Interviewer: What surface does this antibody Fv cover?

Designer: A patch of strands, loops and a helix edge on a KTSC domain-containing protein from Bacillaceae. All structures and binding effects here are computed, not measured.

Interviewer: The target sequence is: MTNRSDHVAGATINSVSYDEKTYTLYVKFDNNVTHIFHDIPSHIYVALSSQTVDDREQYYEEKLKGQFRSQIIDPNS

The starting Fv is: VH: QVQLVQSGSELKKPGASVRISCKASGYGTPSNILNWVRQAPGQGLEWMGWINIDLGLTTYAQAFTGRFVFSLDTSVNTAYLQINSLEAGDTAVYYCARDGGGGSLGMAYWGQGTLVTVSS VL: QSALTQPPSASGSPGQSVTISCTGTSSDIGGYNYVSWYQQHPGSAPKLIIYENSKRPSGVPDRFSGSKSGNTASLTVSGLQAEDEADYYCSSSANGETDVFGGGTKLTVL

Computed backbone of the complex, before any changes:
Amino acid sequence: MTNRSDHVAGATINSVSYDEKTYTLYVKFDNNVTHIFHDIPSHIYVALSSQTVDDREQYYEEKLKGQFRSQIIDPNS
Amino acid sequence: QVQLVQSGSELKKPGASVRISCKASGYGTPSNILNWVRQAPGQGLEWMGWINIDLGLTTYAQAFTGRFVFSLDTSVNTAYLQINSLEAGDTAVYYCARDGGGGSLGMAYWGQGTLVTVSS
Amino acid sequence: QSALTQPPSASGSPGQSVTISCTGTSSDIGGYNYVSWYQQHPGSAPKLIIYENSKRPSGVPDRFSGSKSGNTASLTVSGLQAEDEADYYCSSSANGETDVFGGGTKLTVL
């Protein structure tokens, strides 16, 4: 059982979108959690969207989570 | 270089409200993330949350949900922290602090701090 | 209470090295979260001295160095000088969206 601080444990990335005008990256998981990242350089979005990485969830854990300011939108919280 | 100038010290009674301003000036490419940090007398730093100054989105630390409100007036490049229903325990220096830009995490730019004293 | 643990004090003589620890968990410091360090002199705002675990902002002397291993981040101040006497705070993400500070370490230069 995951605690509340691990909103995406065991989930996979369903979609990624990026607002180029605000530098905001949206990562939506298959459990309907969305993680919103702020001040994201566009090359991070390109990496996630262009299939240049083999494991999007690992990239999220190693290059995004905890390295940029973010907000988690969890419909069950 | 971005500079943050905060409003002056405040002396308030319990139950009152206060609004602290943080005006940005200068130029550069800092992050859109402006943090608020509290430091009670003789105590350590306490992160309160942040506001994205472009989007207006806010995040509050759990201890600061309720009486603490972050807001913006973009027409004058100013962010605000409002504290409602002041308590003696709100006596502290309040800092605004802006993250560095371009994936450079950490609060790179700090205001000078605003002392709020809550006394009966 | 702080989620990141620092010793409340540290001390050294001029010219010596002092290391200040900041211990968290596998979900913050032990993962990929970036650690920052701040220096605060009395009466002044904090100043960022280390970001992204080990990088120094422009103007910060190279005698300040940061590292992390396991669940612990470390700030080392070498060639200790009188002006290094200050409070030092670490910070990291607690869960990917919020920050926490360590409790702070008062560094005394003897």
């Amino acid at each position: 059982m995951t605690n509340r601080s691990d909103h995406v444990a065991g989930a996979t990335i369903n979609s990624v979108s990026y607002d180029e005008k605000t530098y905001t990256l949206y990562v939506k998981f298959d459990n309907n959690v969305t993680h919103i990242f702020h001040d994201i350089p566009s090359h991070i979005y390109v990496a996630l969207s262009s299939q240049t990485v083999d494991d999007r969830e690992q990239y999220y854990e190693e290059k995004l989570k905890g390295q940029f300011r973010s907000q988690i939108i969890d419909p069950n919280s | 270089q971005v500079q943050l100038v905060q409003s002056g010290s405040e002396l308030k009674k319990p139950g009152a409200s206060v609004r602290i301003s943080c005006k940005a000036s200068g130029y550069g490419t800092p992050s859109n993330i402006l943090n608020w940090v509290r430091q009670a007398p003789g105590q350590g730093l306490e992160w309160m949350g942040w506001i994205n100054i472009d989007l207006g989105l806010t995040t509050y630390a759990q201890a600061f949900t309720g009486r603490f409100v972050f807001s913006l007036d973009t027409s004058v490049n100013t962010a605000y922290l409002q504290i409602n229903s002041l308590e003696a325990g709100d006596t502290a220096v309040y800092y605004c602090a802006r993250d560095g830009g371009g994936g450079s995490l950490g609060m790179a730019y700090w205001g000078q701090g605003t002392l709020v004293t809550v006394s009966s | 209470q702080s989620a990141l643990t620092q010793p409340p004090s540290a001390s050294g003589s001029p010219g010596q090295s002092v290391t200040i620890s900041c211990t968290g968990t596998s979900s913050d410091i032990g993962g990929y979260n970036y650690v920052s360090w701040y220096q605060q002199h009395p009466g002044s705002a904090p100043k960022l001295i280390i970001y992204e675990n080990s990088k120094r902002p422009s103007g910060v002397p190279d005698r300040f160095s940061g590292s992390k291993s396991g669940n612990t981040a470390s700030l080392t101040v070498s060639g200790l000088q009188a002006e290094d006497e200050a409070d030092y705070y670490c910070s990291s993400s607690a869960n990917g969206e919020t920050d926490v500070f360590g409790g702070g370490t008062k560094l005394t230069v003897l």

Numbering is sequential along each chain, and residues not marked heavy or light are the target's. What happens with heavy asparagine 52 to isoleucine and light tyrosine 32 to phenylalanine?

Designer: Predicted affinity is essentially unchanged, so the starting design remains the baseline; only improvements carry forward. Hydrogen bonds to His38 and Glu62 disappear while packing against both survives, suggesting those bonds are dispensable.

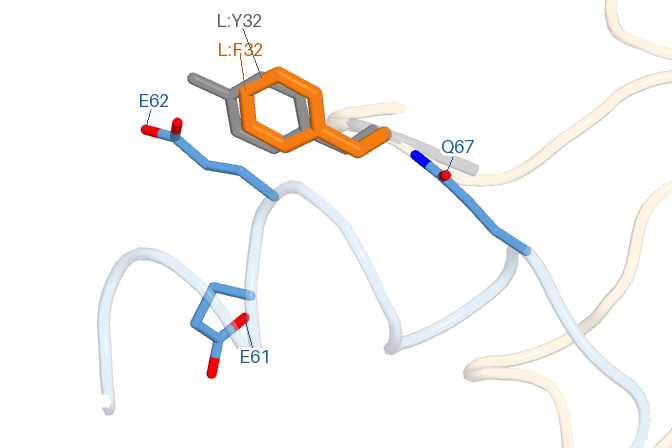
Light tyrosine 32 (old side chain, gray) to phenylalanine (new, orange), beside target Glu62 and Gln67 (blue). In every panel, a dashed line is a polar contact in that particular model; some don't hold up in repeat predictions, and the text doesn't count them.

Interviewer: And heavy asparagine 32 to leucine with light tyrosine 32 to aspartate?

Designer: The predicted effect is neutral. Both new residues only graze the target, giving up bonds to Asp39, Glu62 and Gln67. The contacts don't explain this tolerance.

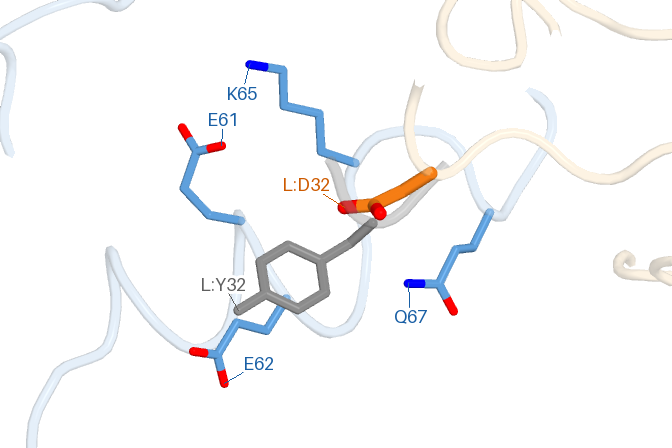
Light tyrosine 32 to aspartate, near target Glu61, Glu62, Lys65 and Gln67.

Interviewer: What about heavy serine 31 to asparagine and heavy glycine 102 to leucine?

Designer: This candidate is a better predicted binder and becomes the baseline. Heavy Leu102 rests against Tyr23 and Asp39, where glycine had no steady contact, and heavy Gly103 gains a backbone bond with Asp39. That plausibly outweighs heavy Ser31's lost hydrogen bond.

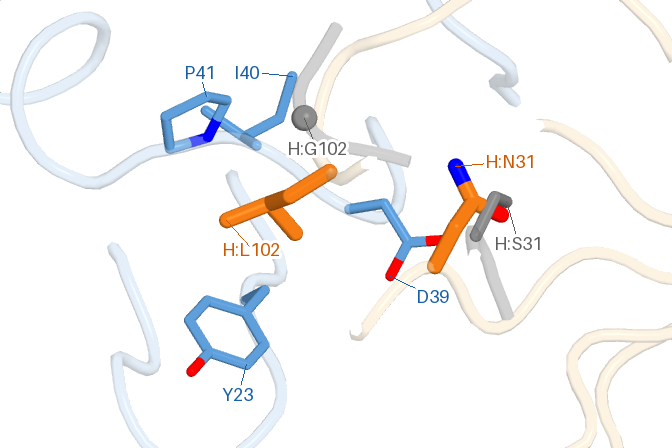
Heavy glycine 102 to leucine and serine 31 to asparagine, with target Tyr23 and Asp39.

Interviewer: Heavy asparagine 32 to tyrosine, plus light serine 27 to glutamate?

Designer: Predicted affinity decreases. Heavy Tyr32 reaches Tyr23 but keeps only its backbone bond to Asp39. Light Glu27 makes no lasting contact, and leucine was tolerated at heavy 32, so I suspect the ring's bulk.

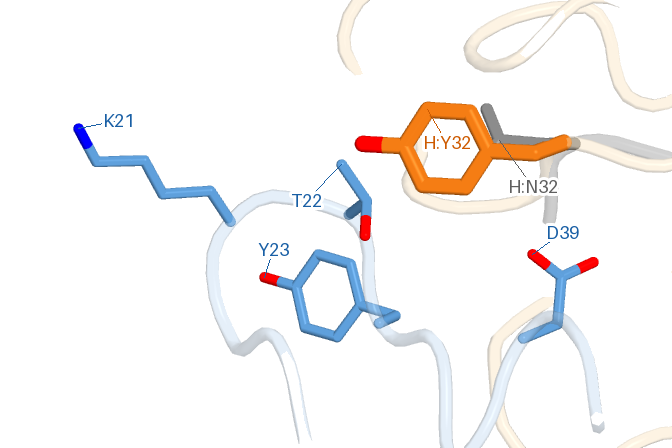
Heavy asparagine 32 to tyrosine, beside target Tyr23 and Asp39.

Interviewer: How do heavy asparagine 31 to aspartate and heavy glycine 103 to arginine fare?

Designer: They are predicted to impair binding. Heavy Asp31 puts a negative charge beside Asp39, while heavy Arg103 exchanges the backbone bond to Asp39 for contact with Pro41. Either could be responsible.

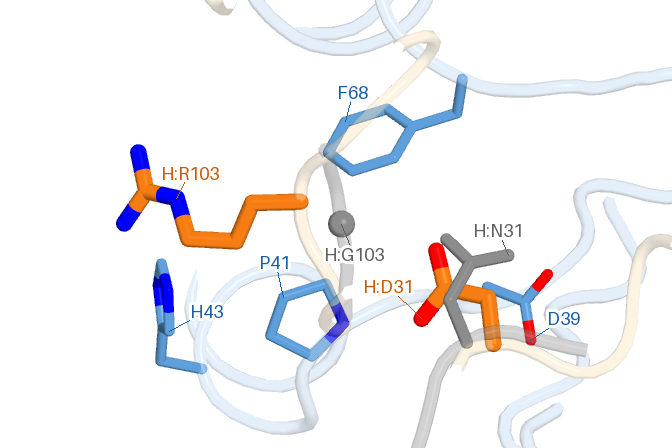
Heavy glycine 103 to arginine and asparagine 31 to aspartate, with target Asp39 and Pro41.

Interviewer: Heavy threonine 58 to leucine with heavy aspartate 99 to glutamine?

Designer: The predicted effect is positive, and both join the baseline. Heavy Gln99 replaces a salt bridge to Arg69 with a hydrogen bond and packing, while heavy Leu58 retains the backbone bond to Gln71. Light-chain backbone bonds also rearrange around Arg69 and Ser70, so credit is hard to assign.

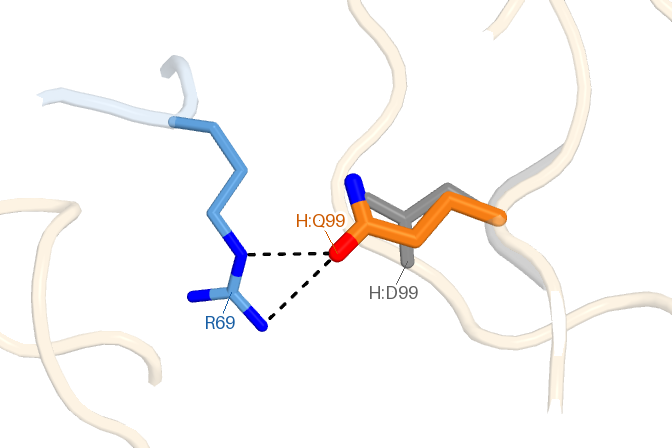
Heavy aspartate 99 to glutamine, beside target Arg69.

Interviewer: What of heavy leucine 57 to alanine and light tyrosine 34 to phenylalanine?

Designer: Predicted affinity holds steady, so neither is kept. Heavy Ala57 nearly loses touch with His38; light Phe34 drops a hydrogen bond to Gln67 but still lies against it. Both lost contacts appear secondary.

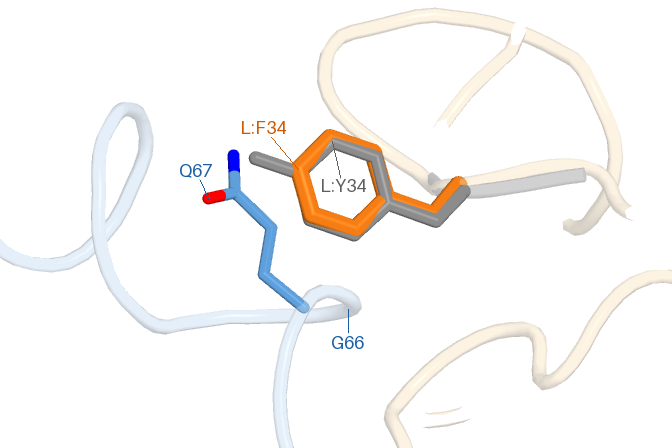
Light tyrosine 34 to phenylalanine, with target Gly66 and Gln67.

Interviewer: Heavy isoleucine 33 to tyrosine and light glycine 96 to tryptophan?

Designer: That candidate is a far poorer predicted binder. Light Trp96 reaches new residues, including His7 and His35, and heavy Tyr33 adds Asp39, but heavy Gln99 loses Arg69. The large rings may disturb the central fit despite touching more surface.

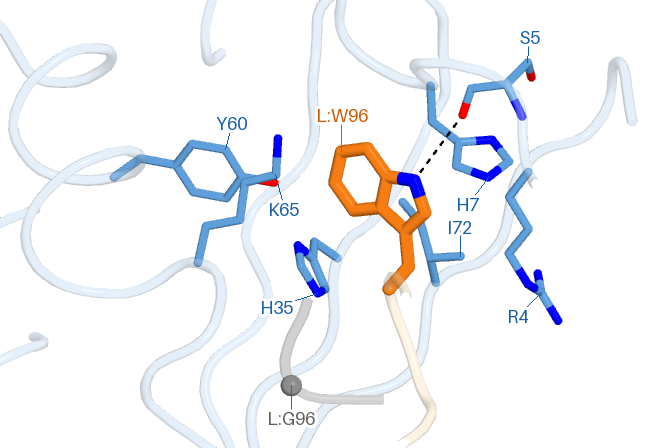
Light glycine 96 to tryptophan near target His7, His35 and Ile72, with the old binder overlaid on the new pose.

Interviewer: And heavy isoleucine 33 to asparagine, with light asparagine 33 to serine?

Designer: Predicted affinity decreases sharply. Heavy Asn33 bonds to Asp39 but leaves His38, and heavy Gln99 stops packing against Arg69; light Ser33 settles against Gly66. Isoleucine's compact, nonpolar shape may fit where neither tyrosine nor asparagine does.

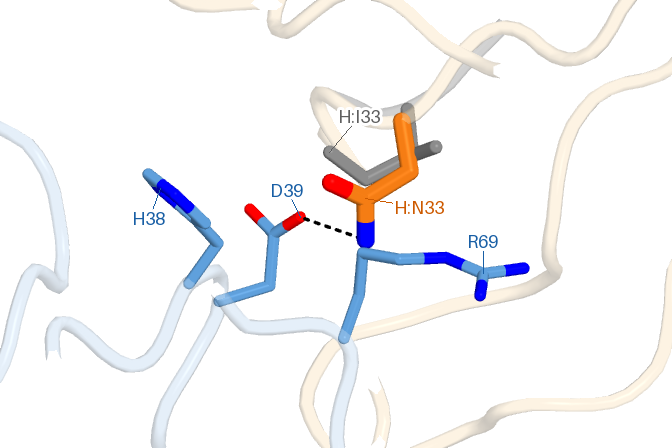
Heavy isoleucine 33 to asparagine, among target His38, Asp39 and Arg69.

Interviewer: Suppose heavy asparagine 32 to tyrosine comes with heavy asparagine 52 to threonine?

Designer: The predicted effect is strongly negative. Side-chain bonds to Asp39 and His38 vanish, and heavy Leu55 and Leu57 lose Thr22 and His38 respectively. Since isoleucine was tolerated at heavy 52, wider disruption seems likelier than that one missing bond.

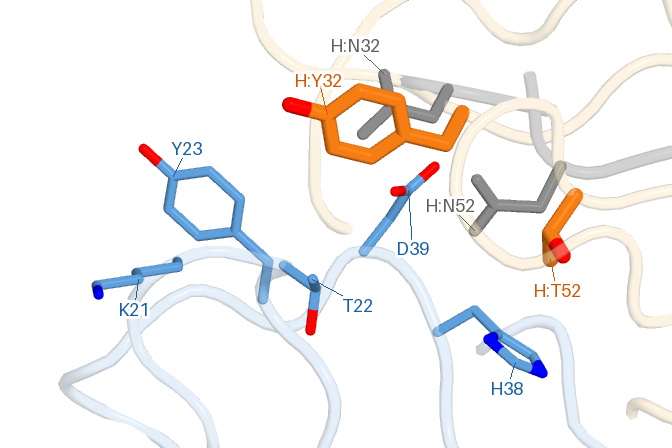
Heavy asparagine 32 to tyrosine and asparagine 52 to threonine, with target Tyr23, His38 and Asp39.

Interviewer: Heavy asparagine 31 to serine and heavy leucine 105 to glutamine?

Designer: Together they are predicted to improve binding, making a new baseline. Heavy Ser31 regains its bond to Asp39, heavy Gln99 switches its bond from Arg69 to Asp39, and heavy Ile33 packs there too. This may offset heavy Gln105 abandoning leucine's contacts with Gln67, Phe68 and Arg69.

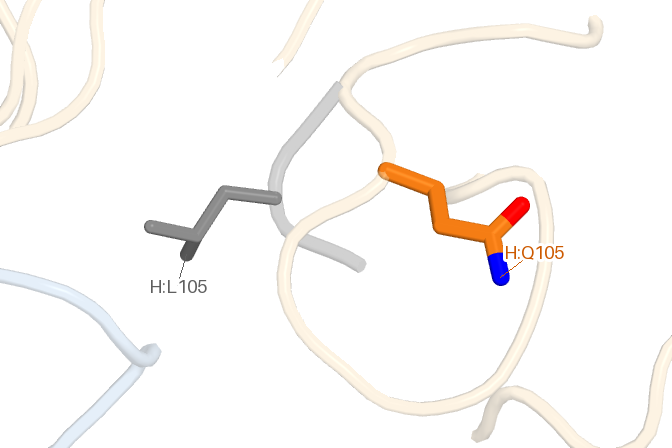
Heavy leucine 105 to glutamine, with the old binder overlaid on the new pose and no target residue close enough to draw.

Interviewer: What follows from heavy isoleucine 33 to lysine and heavy glycine 103 to arginine?

Designer: A much poorer predicted binder, with no reliable placement on the target. Lysine would bring positive charge near Arg69, and arginine may again break the backbone bond to Asp39, but that is inference.

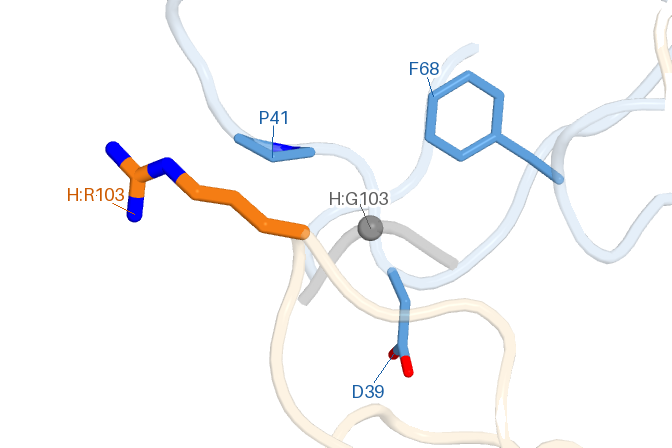
Heavy glycine 103 to arginine, superimposed on the baseline pose near target Asp39, Pro41 and Phe68.

Interviewer: Light glutamate 97 to isoleucine with light aspartate 99 to glutamine?

Designer: These are predicted to impair binding severely, and the pose becomes uncertain. In the baseline, light Glu97 bonds to Ile72's backbone and light Asp99 forms a salt bridge with Arg69. At least one acid probably matters.

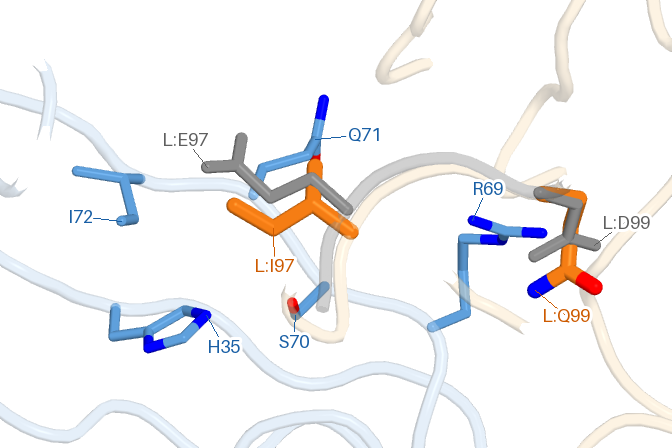
Light glutamate 97 to isoleucine and aspartate 99 to glutamine, superimposed on the baseline pose near target Arg69 and Ile72.

Interviewer: How about heavy serine 31 to arginine and heavy glycine 101 to methionine?

Designer: Predicted affinity decreases greatly. Despite its opposite charge, heavy Arg31 merely leans on Asp39, which loses its bonds from heavy Ser31 and Gln99. Heavy Met101 finds no stable partner, and replacing glycine may restrict the loop.

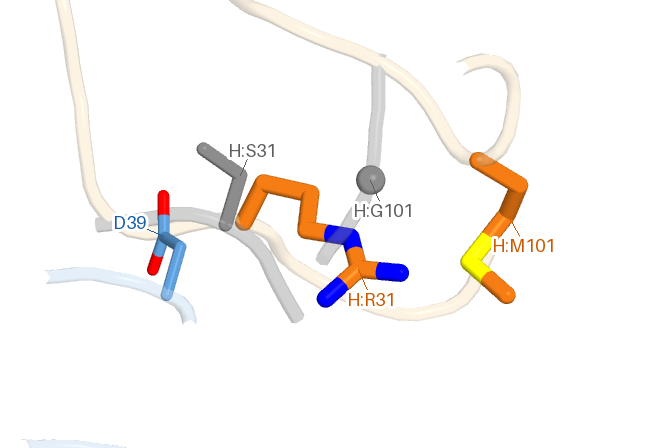
Heavy serine 31 to arginine and glycine 101 to methionine, with target Asp39.

Interviewer: Heavy leucine 102 to glycine and heavy glutamine 105 to leucine?

Designer: The predicted effect is negative. Heavy Leu105 recovers Gln67, Phe68 and Arg69, but heavy Gly102 cannot cover Tyr23, Asp39 and Pro41, and heavy Gln99 turns back to Arg69. Contacts around Asp39 seem more valuable.

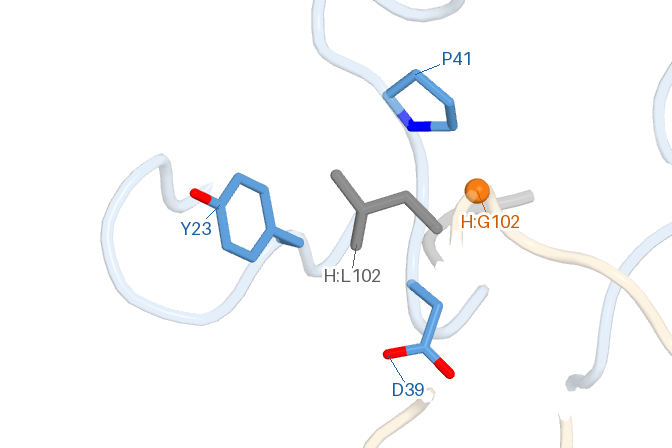
Heavy leucine 102 to glycine, beside target Tyr23, Asp39 and Pro41.

Interviewer: And light tyrosine 32 to arginine with light aspartate 99 to lysine?

Designer: This candidate is a far poorer predicted binder, lacking a trustworthy pose. Lysine replaces Arg69's salt-bridge partner with a like charge, a plausible cause, though light Arg32 may contribute.

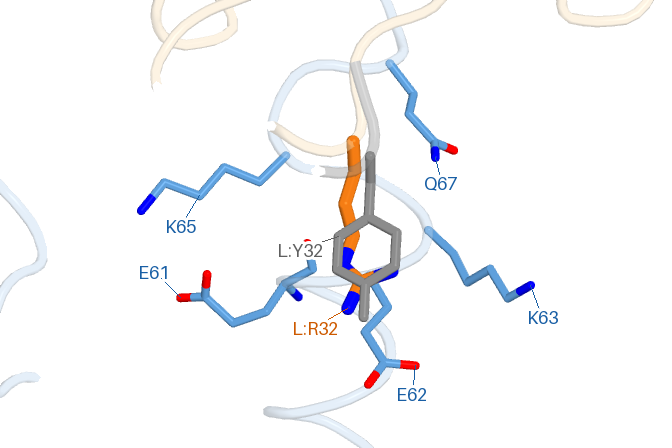
Light tyrosine 32 to arginine, superimposed on the baseline pose near target Glu62 and Gln67.

Interviewer: Light tyrosine 32 to serine and light serine 93 to glutamine?

Designer: Predicted affinity decreases. Light Ser32 loses Glu62, light Gln93 presses against Arg69, and light Gly96 loses its bond to Ser70. Earlier tolerance of aspartate at light 32 hints that crowding by glutamine contributes.

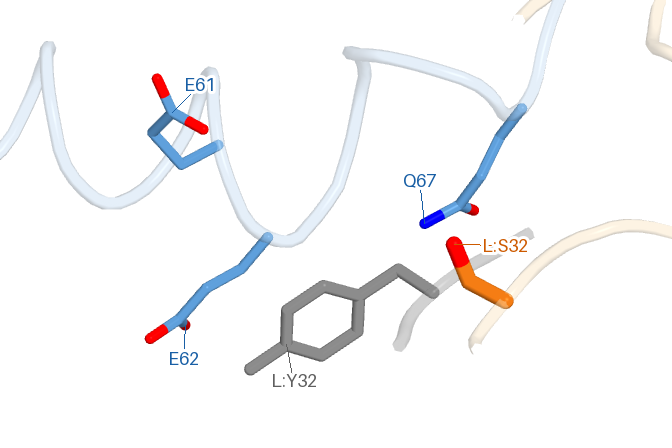
Light tyrosine 32 to serine, with target Glu61, Glu62 and Gln67.

Interviewer: Which design comes out best?

Designer: The baseline carrying four heavy edits: threonine 58 to leucine, aspartate 99 to glutamine, glycine 102 to leucine and leucine 105 to glutamine. It is a far better predicted binder than the start, with a moderately confident interface.

Its sequence is: VH: QVQLVQSGSELKKPGASVRISCKASGYGTPSNILNWVRQAPGQGLEWMGWINIDLGLLTYAQAFTGRFVFSLDTSVNTAYLQINSLEAGDTAVYYCARQGGLGSQGMAYWGQGTLVTVSS VL: QSALTQPPSASGSPGQSVTISCTGTSSDIGGYNYVSWYQQHPGSAPKLIIYENSKRPSGVPDRFSGSKSGNTASLTVSGLQAEDEADYYCSSSANGETDVFGGGTKLTVL

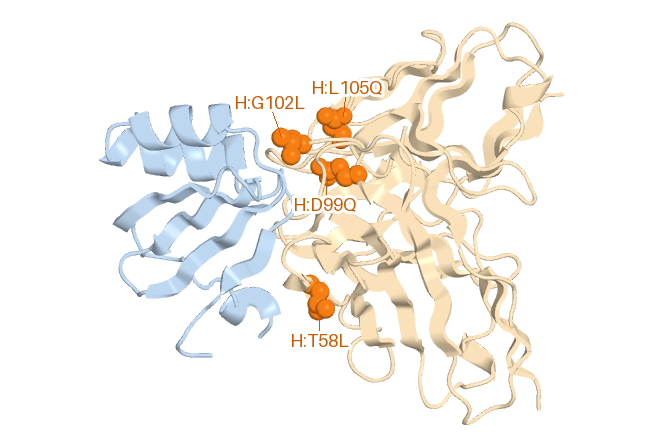
The final complex, target pale blue and binder pale orange, with side chains differing from the start as orange spheres.

Interviewer: What does this target want from a binder?

Designer: The predictions favor surrounding Asp39 with neutral hydrogen-bonding partners: heavy Ser31 and Gln99, plus the backbones of heavy Asn32 and Gly103. They favor aliphatic packing from heavy Leu102 against Tyr23 and Pro41, and from heavy Ile33 against His38 and Arg69, alongside heavy Trp50. Acids suit light 97 and 99, facing Ile72's backbone and Arg69. The hydroxyls of light Tyr32 and Tyr34 look optional.

Because edits come in pairs, individual preferences remain inferences. Still, the predictions disfavor large rings at heavy 32, heavy 33 and light 96, polar replacements for heavy Ile33, charge at heavy 31 or 103, and removing the light-chain acid that pairs with Arg69.